Interviewer: The target is the DUF4258 domain-containing protein from Thermofilum adornatum: MGYKIRLTKHAMERMALRAISLSELELALSGDPSYRDKTGAEIYVKKLKDYSLIVIVNKIDDILKVITVYKARKVDKLIRNKLRKGLWEKLK

The starting nanobody, numbered sequentially along its chain, is: DVQLVESGGGLVQAGGSLGLSCAASGTIISGNTVGWYRQAPGKQREMVATSLPGGTLIYADSAKGRFTISRDNAKNTVYLQMNSLKPEDTAVYYCNYERRLSRGSSLNYWGQGTQVTVSS

Structure prediction before any mutation:
Amino acid sequence: MGYKIRLTKHAMERMALRAISLSELELALSGDPSYRDKTGAEIYVKKLKDYSLIVIVNKIDDILKVITVYKARKVDKLIRNKLRKGLWEKLK
Amino acid sequence: DVQLVESGGGLVQAGGSLGLSCAASGTIISGNTVGWYRQAPGKQREMVATSLPGGTLIYADSAKGRFTISRDNAKNTVYLQMNSLKPEDTAVYYCNYERRLSRGSSLNYWGQGTQVTVSS
């Protein structure tokens, strides 16, 4: 199923700076979100070979508005810290 | 050889509409990523709209409901319909075709561009 993804100029600039492709972004967003932050934004985590992608999204109807995207090499540690500090909550 | 030829650019007043097309040869666009980028003088080229093989559409937030990407696989052509144009949309618009390779890399092909100028 196809859906619409909306990227801010800032998010596009960060993707270019960090060499994150649109295909990688689509792959990360193809599954379900794994966490939610305190603002209600949904967090997608996609483990790849050399790093993980973390994508923070506001969902508006059937549009995924990407707030930010970044690479993480020690993603399990990052997640544990976010959960321990109450910054993120796990989704099912 | 892959060749991409953009057309449809021109001068239009703010609030107007313009339809761009990109004819591809030397490849088929079905099953591949195609999109539109733009570059204003002194600025970096930026994505405007992308159509991924599975039907996912990606838009720059600056296009916010004003632009629509579409394909005609029979004509091997990709389109960009631009409505409610603003002076800030003034740029050279480029068609992009991305062919994925093994191991996660890709090749990108670009047209020579078509100028869109929006007067206030």
């Amino acid at each position: 199923m196809g859906y619409k993804i909306r990227l801010t100029k800032h998010a596009m600039e960060r993707m270019a700076l960090r060499a994150i492709s649109l295909s990688e972004l689509e792959l990360a967003l193809s599954g379900d979100p794994s966490y939610r932050d305190k603002t209600g934004a949904e967090i997608y985590v996609k483990k790849l070979k050399d790093y993980s992608l973390i994508v923070i999204v506001n969902k508006i109807d059937d549009i995924l508005k990407v707030i930010t995207v970044y690479k993480a090499r020690k993603v399990d540690k990052l997640i544990r810290n976010k959960l321990r500090k109450g910054l993120w909550e796990k989704l099912k | 050889d892959v060749q991409l030829v953009e057309s449809g650019g021109g001068l239009v007043q703010a609030g107007g509409s313009l339809g761009l097309s990109c004819a591809a040869s030397g490849t088929i666009i079905s099953g591949n990523t195609v999109g539109w980028y733009r570059q204003a003088p002194g600025k970096q080229r930026e994505m405007v709209a992308t159509s991924l093989p599975g039907g996912t559409l990606i838009y720059a937030d600056s296009a916010k409901g004003r632009f629509t990407i579409s394909r005609d696989n029979a004509k091997n052509t990709v389109y960009l319909q631009m409505n409610s144009l603003k002076p800030e949309d003034t740029a050279v618009y480029y068609c992009n075709y991305e062919r994925r390779l093994s191991r996660g890399s890709s090749l990108n092909y670009w047209g020579q561009g078509t100028q869109v100028t929006v007067s206030s």

Designer: Every structure and outcome here is a computed prediction about the binding interface, not a measurement.

Interviewer: True or false: T56H, in the binder's CDR2, would outperform the starting design, our first reference.

Designer: False, it is predicted to underperform. T56 rests against target I5 and E26 and hydrogen-bonds to E26. With histidine no reliable complex emerges, perhaps because the ring is too bulky there.

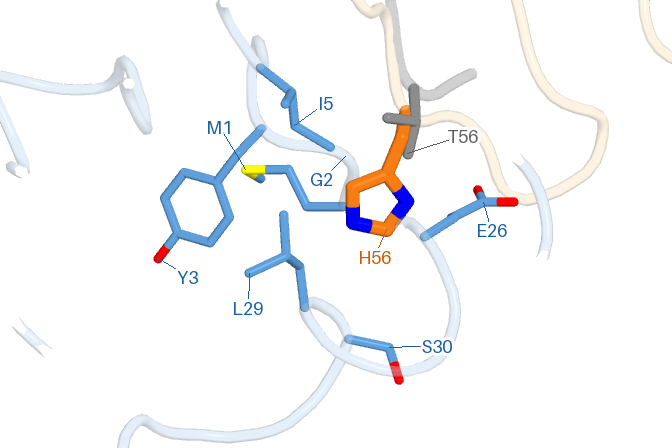
T56H near target Y3, I5 and E26, with the old side chain gray, the new one orange and target residues blue. Here and below, any dashes link polar atoms that lie close in one sampled model; the text counts only contacts that most of the models share.

Interviewer: Your verdict on L52K with L57I, both in CDR2: a help, a hindrance, or neither?

Designer: A large predicted hindrance. In the reference, L52 touches target E26, and L57 makes a backbone hydrogen bond with target I5. The candidate cannot be placed with confidence, and either substitution could be responsible.

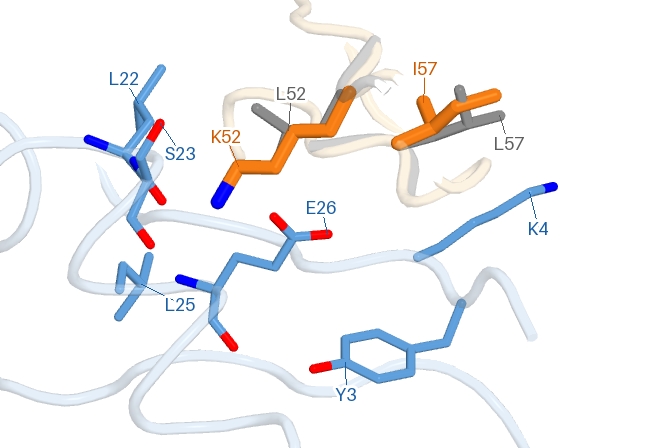
L52K and L57I laid onto the reference pose, near target Y3, K4, L22 and E26.

Interviewer: Does L57I alone bind more tightly or more loosely than the reference?

Designer: Neither; it is predicted to bind about as well. Isoleucine only grazes target I5, and binder D61 loses contact with target T8, at little apparent cost. That points to L52K as the pair's main problem. L57 stays.

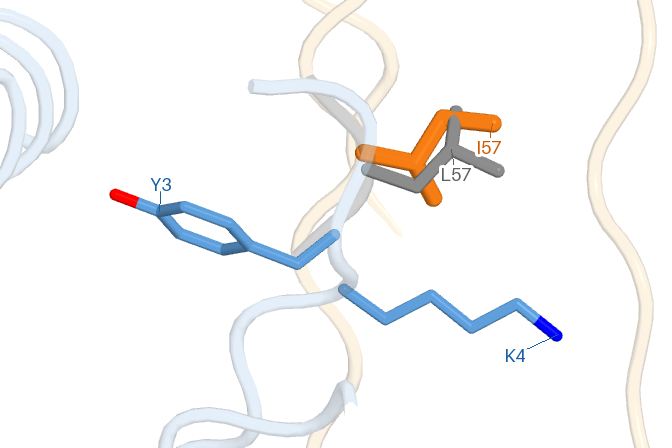
L57I beside target Y3 and K4.

Interviewer: Does G54L, in CDR2, render the binder less effective?

Designer: Yes, less effective in the prediction. Neither glycine nor leucine keeps a steady hold on the target, so the contacts don't explain the decline.

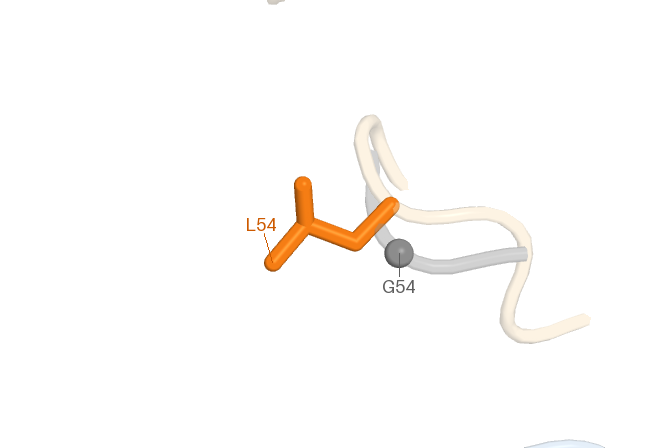
G54L, with no target residue close enough to draw.

Interviewer: If we introduce L52M and T56S, should we expect improvement?

Designer: Yes, improvement is expected, and this becomes the reference. M52 reaches target L22 and S23 as well as E26. S56 keeps the hydrogen bond to E26, trades contact with target I5 for G2 and Y3, and bonds to Y3's backbone. Flexible methionine may follow the target helix better, while small serine may fit closer to the strand, but neither can take sole credit.

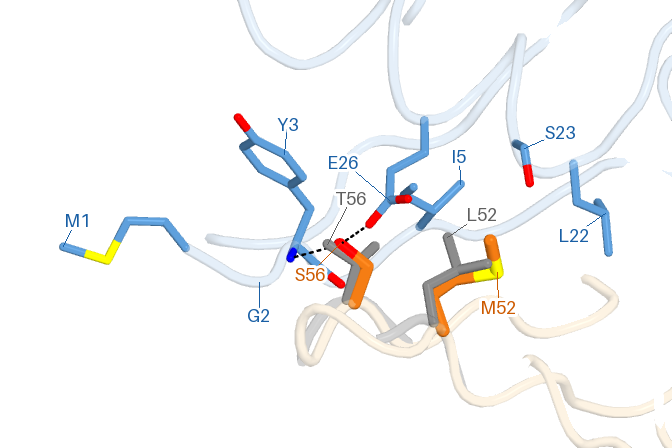
L52M and T56S among target G2, Y3, L22, S23 and E26.

Interviewer: Would S56V with R100E, in CDR3, bind less well than this new reference?

Designer: Yes, far less well by prediction. No dependable binding arrangement appears. Valine lacks the hydroxyl suited to bonding with target Y3 and E26, while R100E reverses a charge and replaces a hydrogen-bond partner of target S23. Either loss could matter.

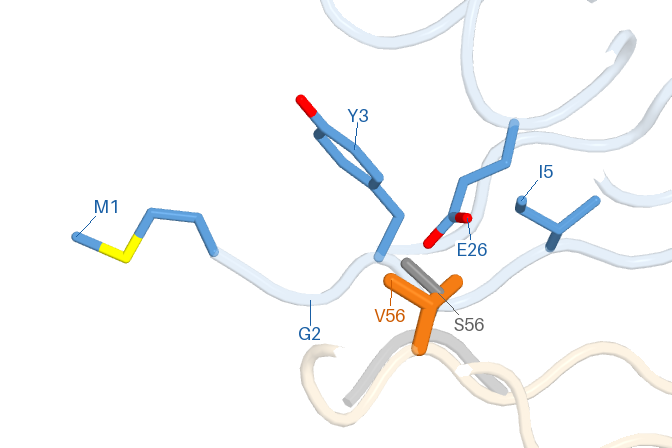
S56V laid onto the reference pose, near target G2, Y3 and E26.

Interviewer: True or false: S56L would outperform the reference.

Designer: False, it is expected to underperform. Leucine lies against target I5 and E26 but makes neither of serine's hydrogen bonds, and binder L57 loses a backbone bond with target Y3. Greasy contact seems a poor exchange for those polar links.

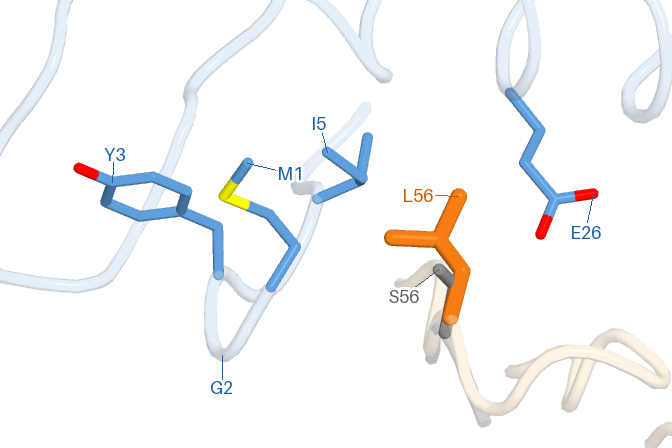
S56L beside target Y3, I5 and E26.

Interviewer: And S56L together with its CDR2 neighbour G55N: help, hindrance, or neither?

Designer: A hindrance, as modelled. L56 again touches target I5 and E26 without hydrogen bonds. G55 brushes target G2, whereas asparagine finds no lasting partner, so there is no sign that it compensates.

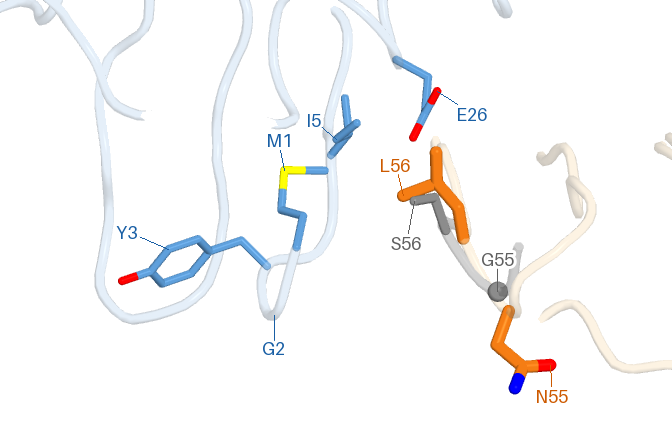
G55N and S56L near target G2, Y3, I5 and E26.

Interviewer: Does the M52Q candidate bind more tightly or more loosely?

Designer: Far more loosely, the prediction says. Methionine lies along target L22, S23 and E26; with glutamine, the binder's placement becomes uncertain. The two are similar in length, which suggests that this helical patch prefers a nonpolar side chain to an amide.

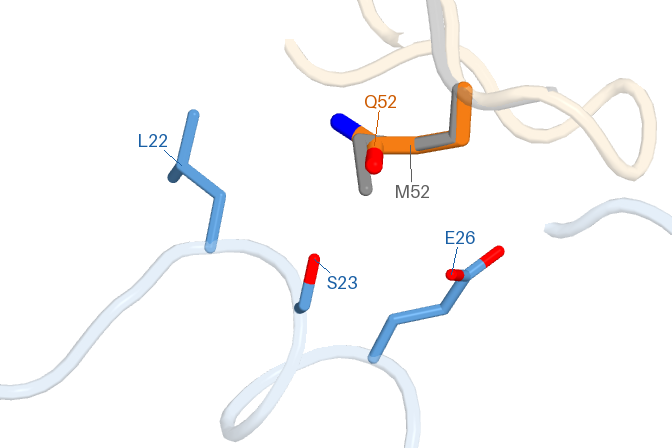
M52Q laid onto the reference pose, beside target L22, S23 and E26.

Interviewer: Does Y59G, in CDR2, make the binder less effective?

Designer: Yes, it is predicted to be much less effective. Y59 pairs its backbone with target I5 and L7, and the glycine candidate yields no trustworthy complex. Glycine can form such bonds too, but its flexibility may destabilize the strand that presents them.

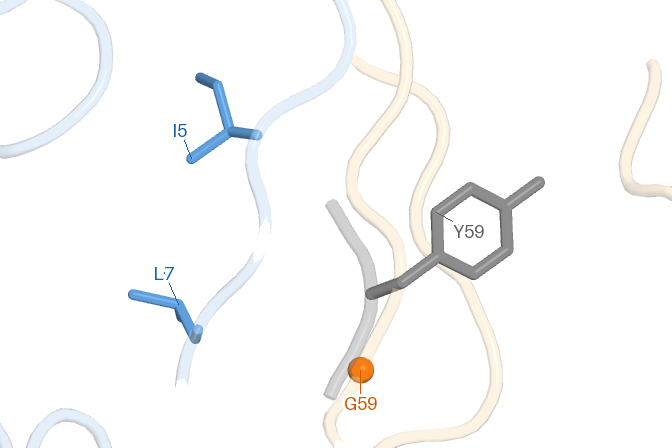
Y59G beside target I5 and L7.

Interviewer: Should we expect L107E, in CDR3, to improve the binder?

Designer: Yes, improvement is expected, and L107E joins L52M and T56S in the reference. Neither leucine nor glutamate contacts the target consistently, so the interface offers no explanation for the gain.

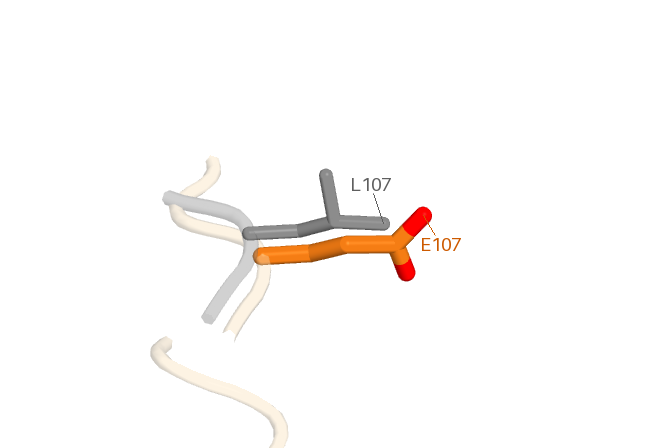
L107E, with no target residue near enough to show.

Interviewer: Would S56T with E98D, in CDR3, bind less well than that reference?

Designer: Yes, less well as computed. Threonine keeps the hydrogen bond to target E26 but loses the one to Y3's backbone, and binder M47 loses contact with target L7. Binder position 98 has no stable target contact with either side chain. This fits a preference for serine at 56, though E98D may contribute.

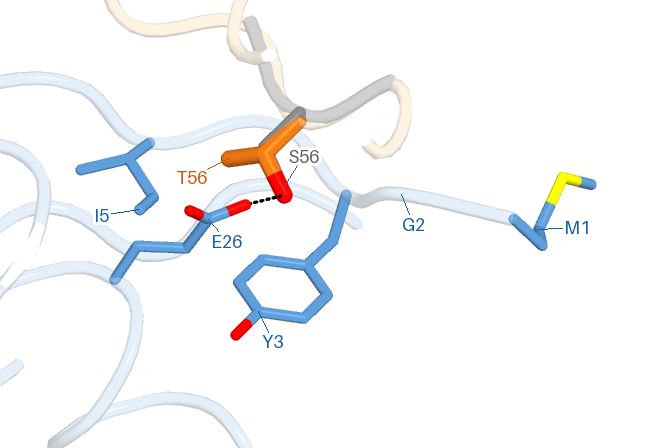
S56T near target Y3, I5 and E26.

Interviewer: True or false: M52Q would outperform the reference now that the binder carries E107.

Designer: False, it is again predicted to fall far short. Methionine's fit against target L22, S23 and E26 gives way to an uncertain complex, reinforcing the case for nonpolar contact there.

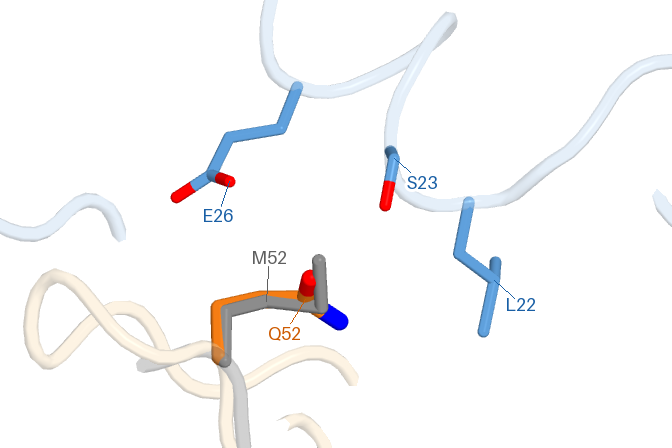
M52Q overlaid on the reference pose, with target L22, S23 and E26.

Interviewer: What is your verdict on Y59R: help, hindrance, or neither?

Designer: Neither, really, in the prediction. Arginine retains both backbone hydrogen bonds with target I5 and L7, so the aromatic ring appears dispensable. The reference keeps Y59.

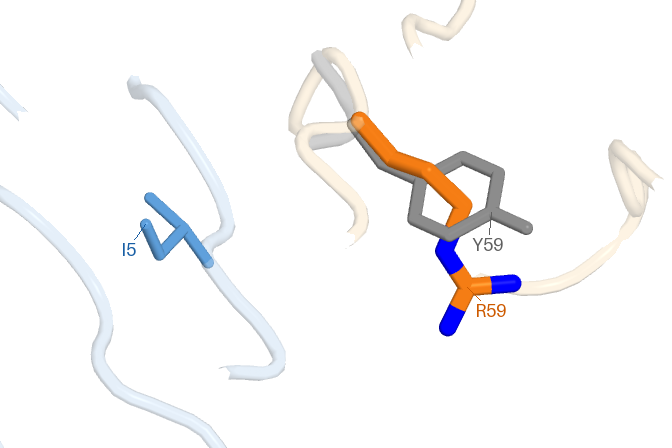
Y59R beside target I5.

Interviewer: Does Y59L bind more tightly or more loosely?

Designer: Neither; modelled binding is about the same, so it isn't carried forward. The same backbone bonds persist, and binder K64 gains a contact with target R6 without evident benefit. Tyrosine, arginine and leucine all suit a strand better than glycine, which may be what counts here.

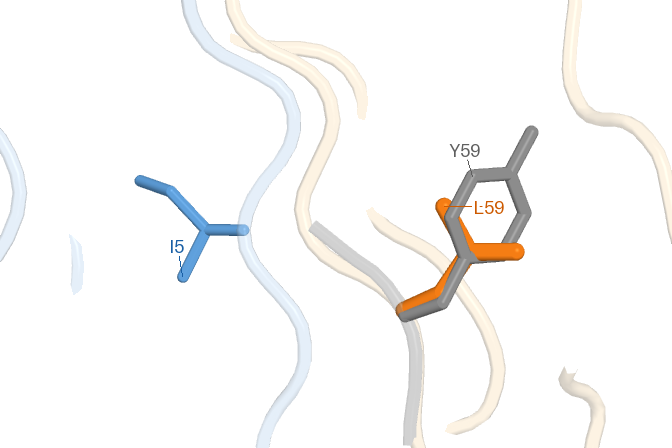
Y59L beside target I5.

Interviewer: Does G54S render the binder less effective?

Designer: No, it is predicted to be more effective, and it is kept. Glycine only skims target M1 and G2 in the reference, whereas serine hydrogen-bonds to target E26. A small donor probably suits that carboxylate, offering something leucine at this position cannot.

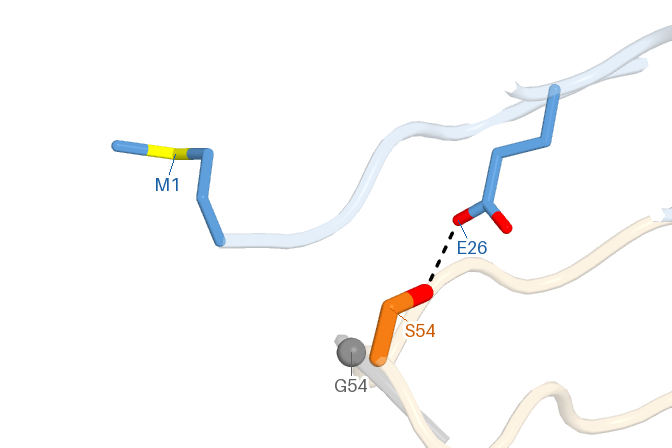
G54S near target M1 and E26.

Interviewer: Which design comes out best overall?

Designer: The one carrying L52M, G54S, T56S and L107E. It is predicted to bind far better than the start, with a confidently modelled interface. Its sequence is: DVQLVESGGGLVQAGGSLGLSCAASGTIISGNTVGWYRQAPGKQREMVATSMPSGSLIYADSAKGRFTISRDNAKNTVYLQMNSLKPEDTAVYYCNYERRLSRGSSENYWGQGTQVTVSS

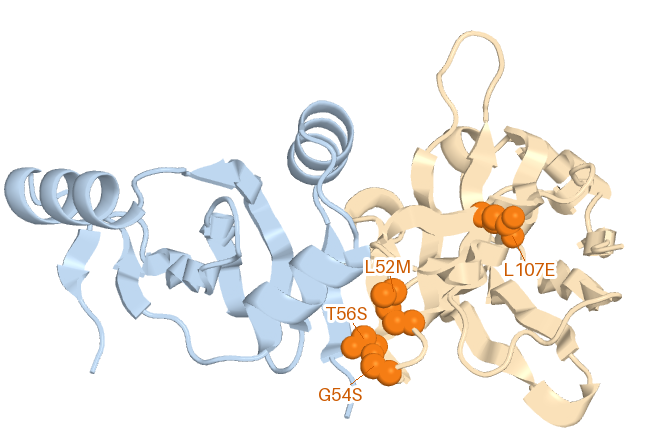
The whole final complex, with the target pale blue, the binder pale orange and side chains that differ from the start as orange spheres.

Interviewer: So what does this target want from a binder?

Designer: The predictions favor a CDR2 that pairs with the target's strand, backbone to backbone: binder L57 with target Y3 and I5, and binder Y59 with target I5 and L7. Framework D61 extends the pairing to target L7 and forms salt bridges with target R6 and K65. Alongside, binder M47, T50, I58 and A60 cover the target's hydrophobic I5, L7, M12 and L22, though no candidate tests those four positions or D61.

Near the target helix, they favor a flexible nonpolar side chain at binder position 52, against target L22 and E26, and small hydroxyl-bearing residues at binder positions 54 and 56, both bonding to E26. Glutamate at binder position 107 is also favored, for unclear reasons. On the binder, they argue against glutamine and probably lysine at 52, leucine at 54, bulky or purely nonpolar side chains at 56, and glycine at 59.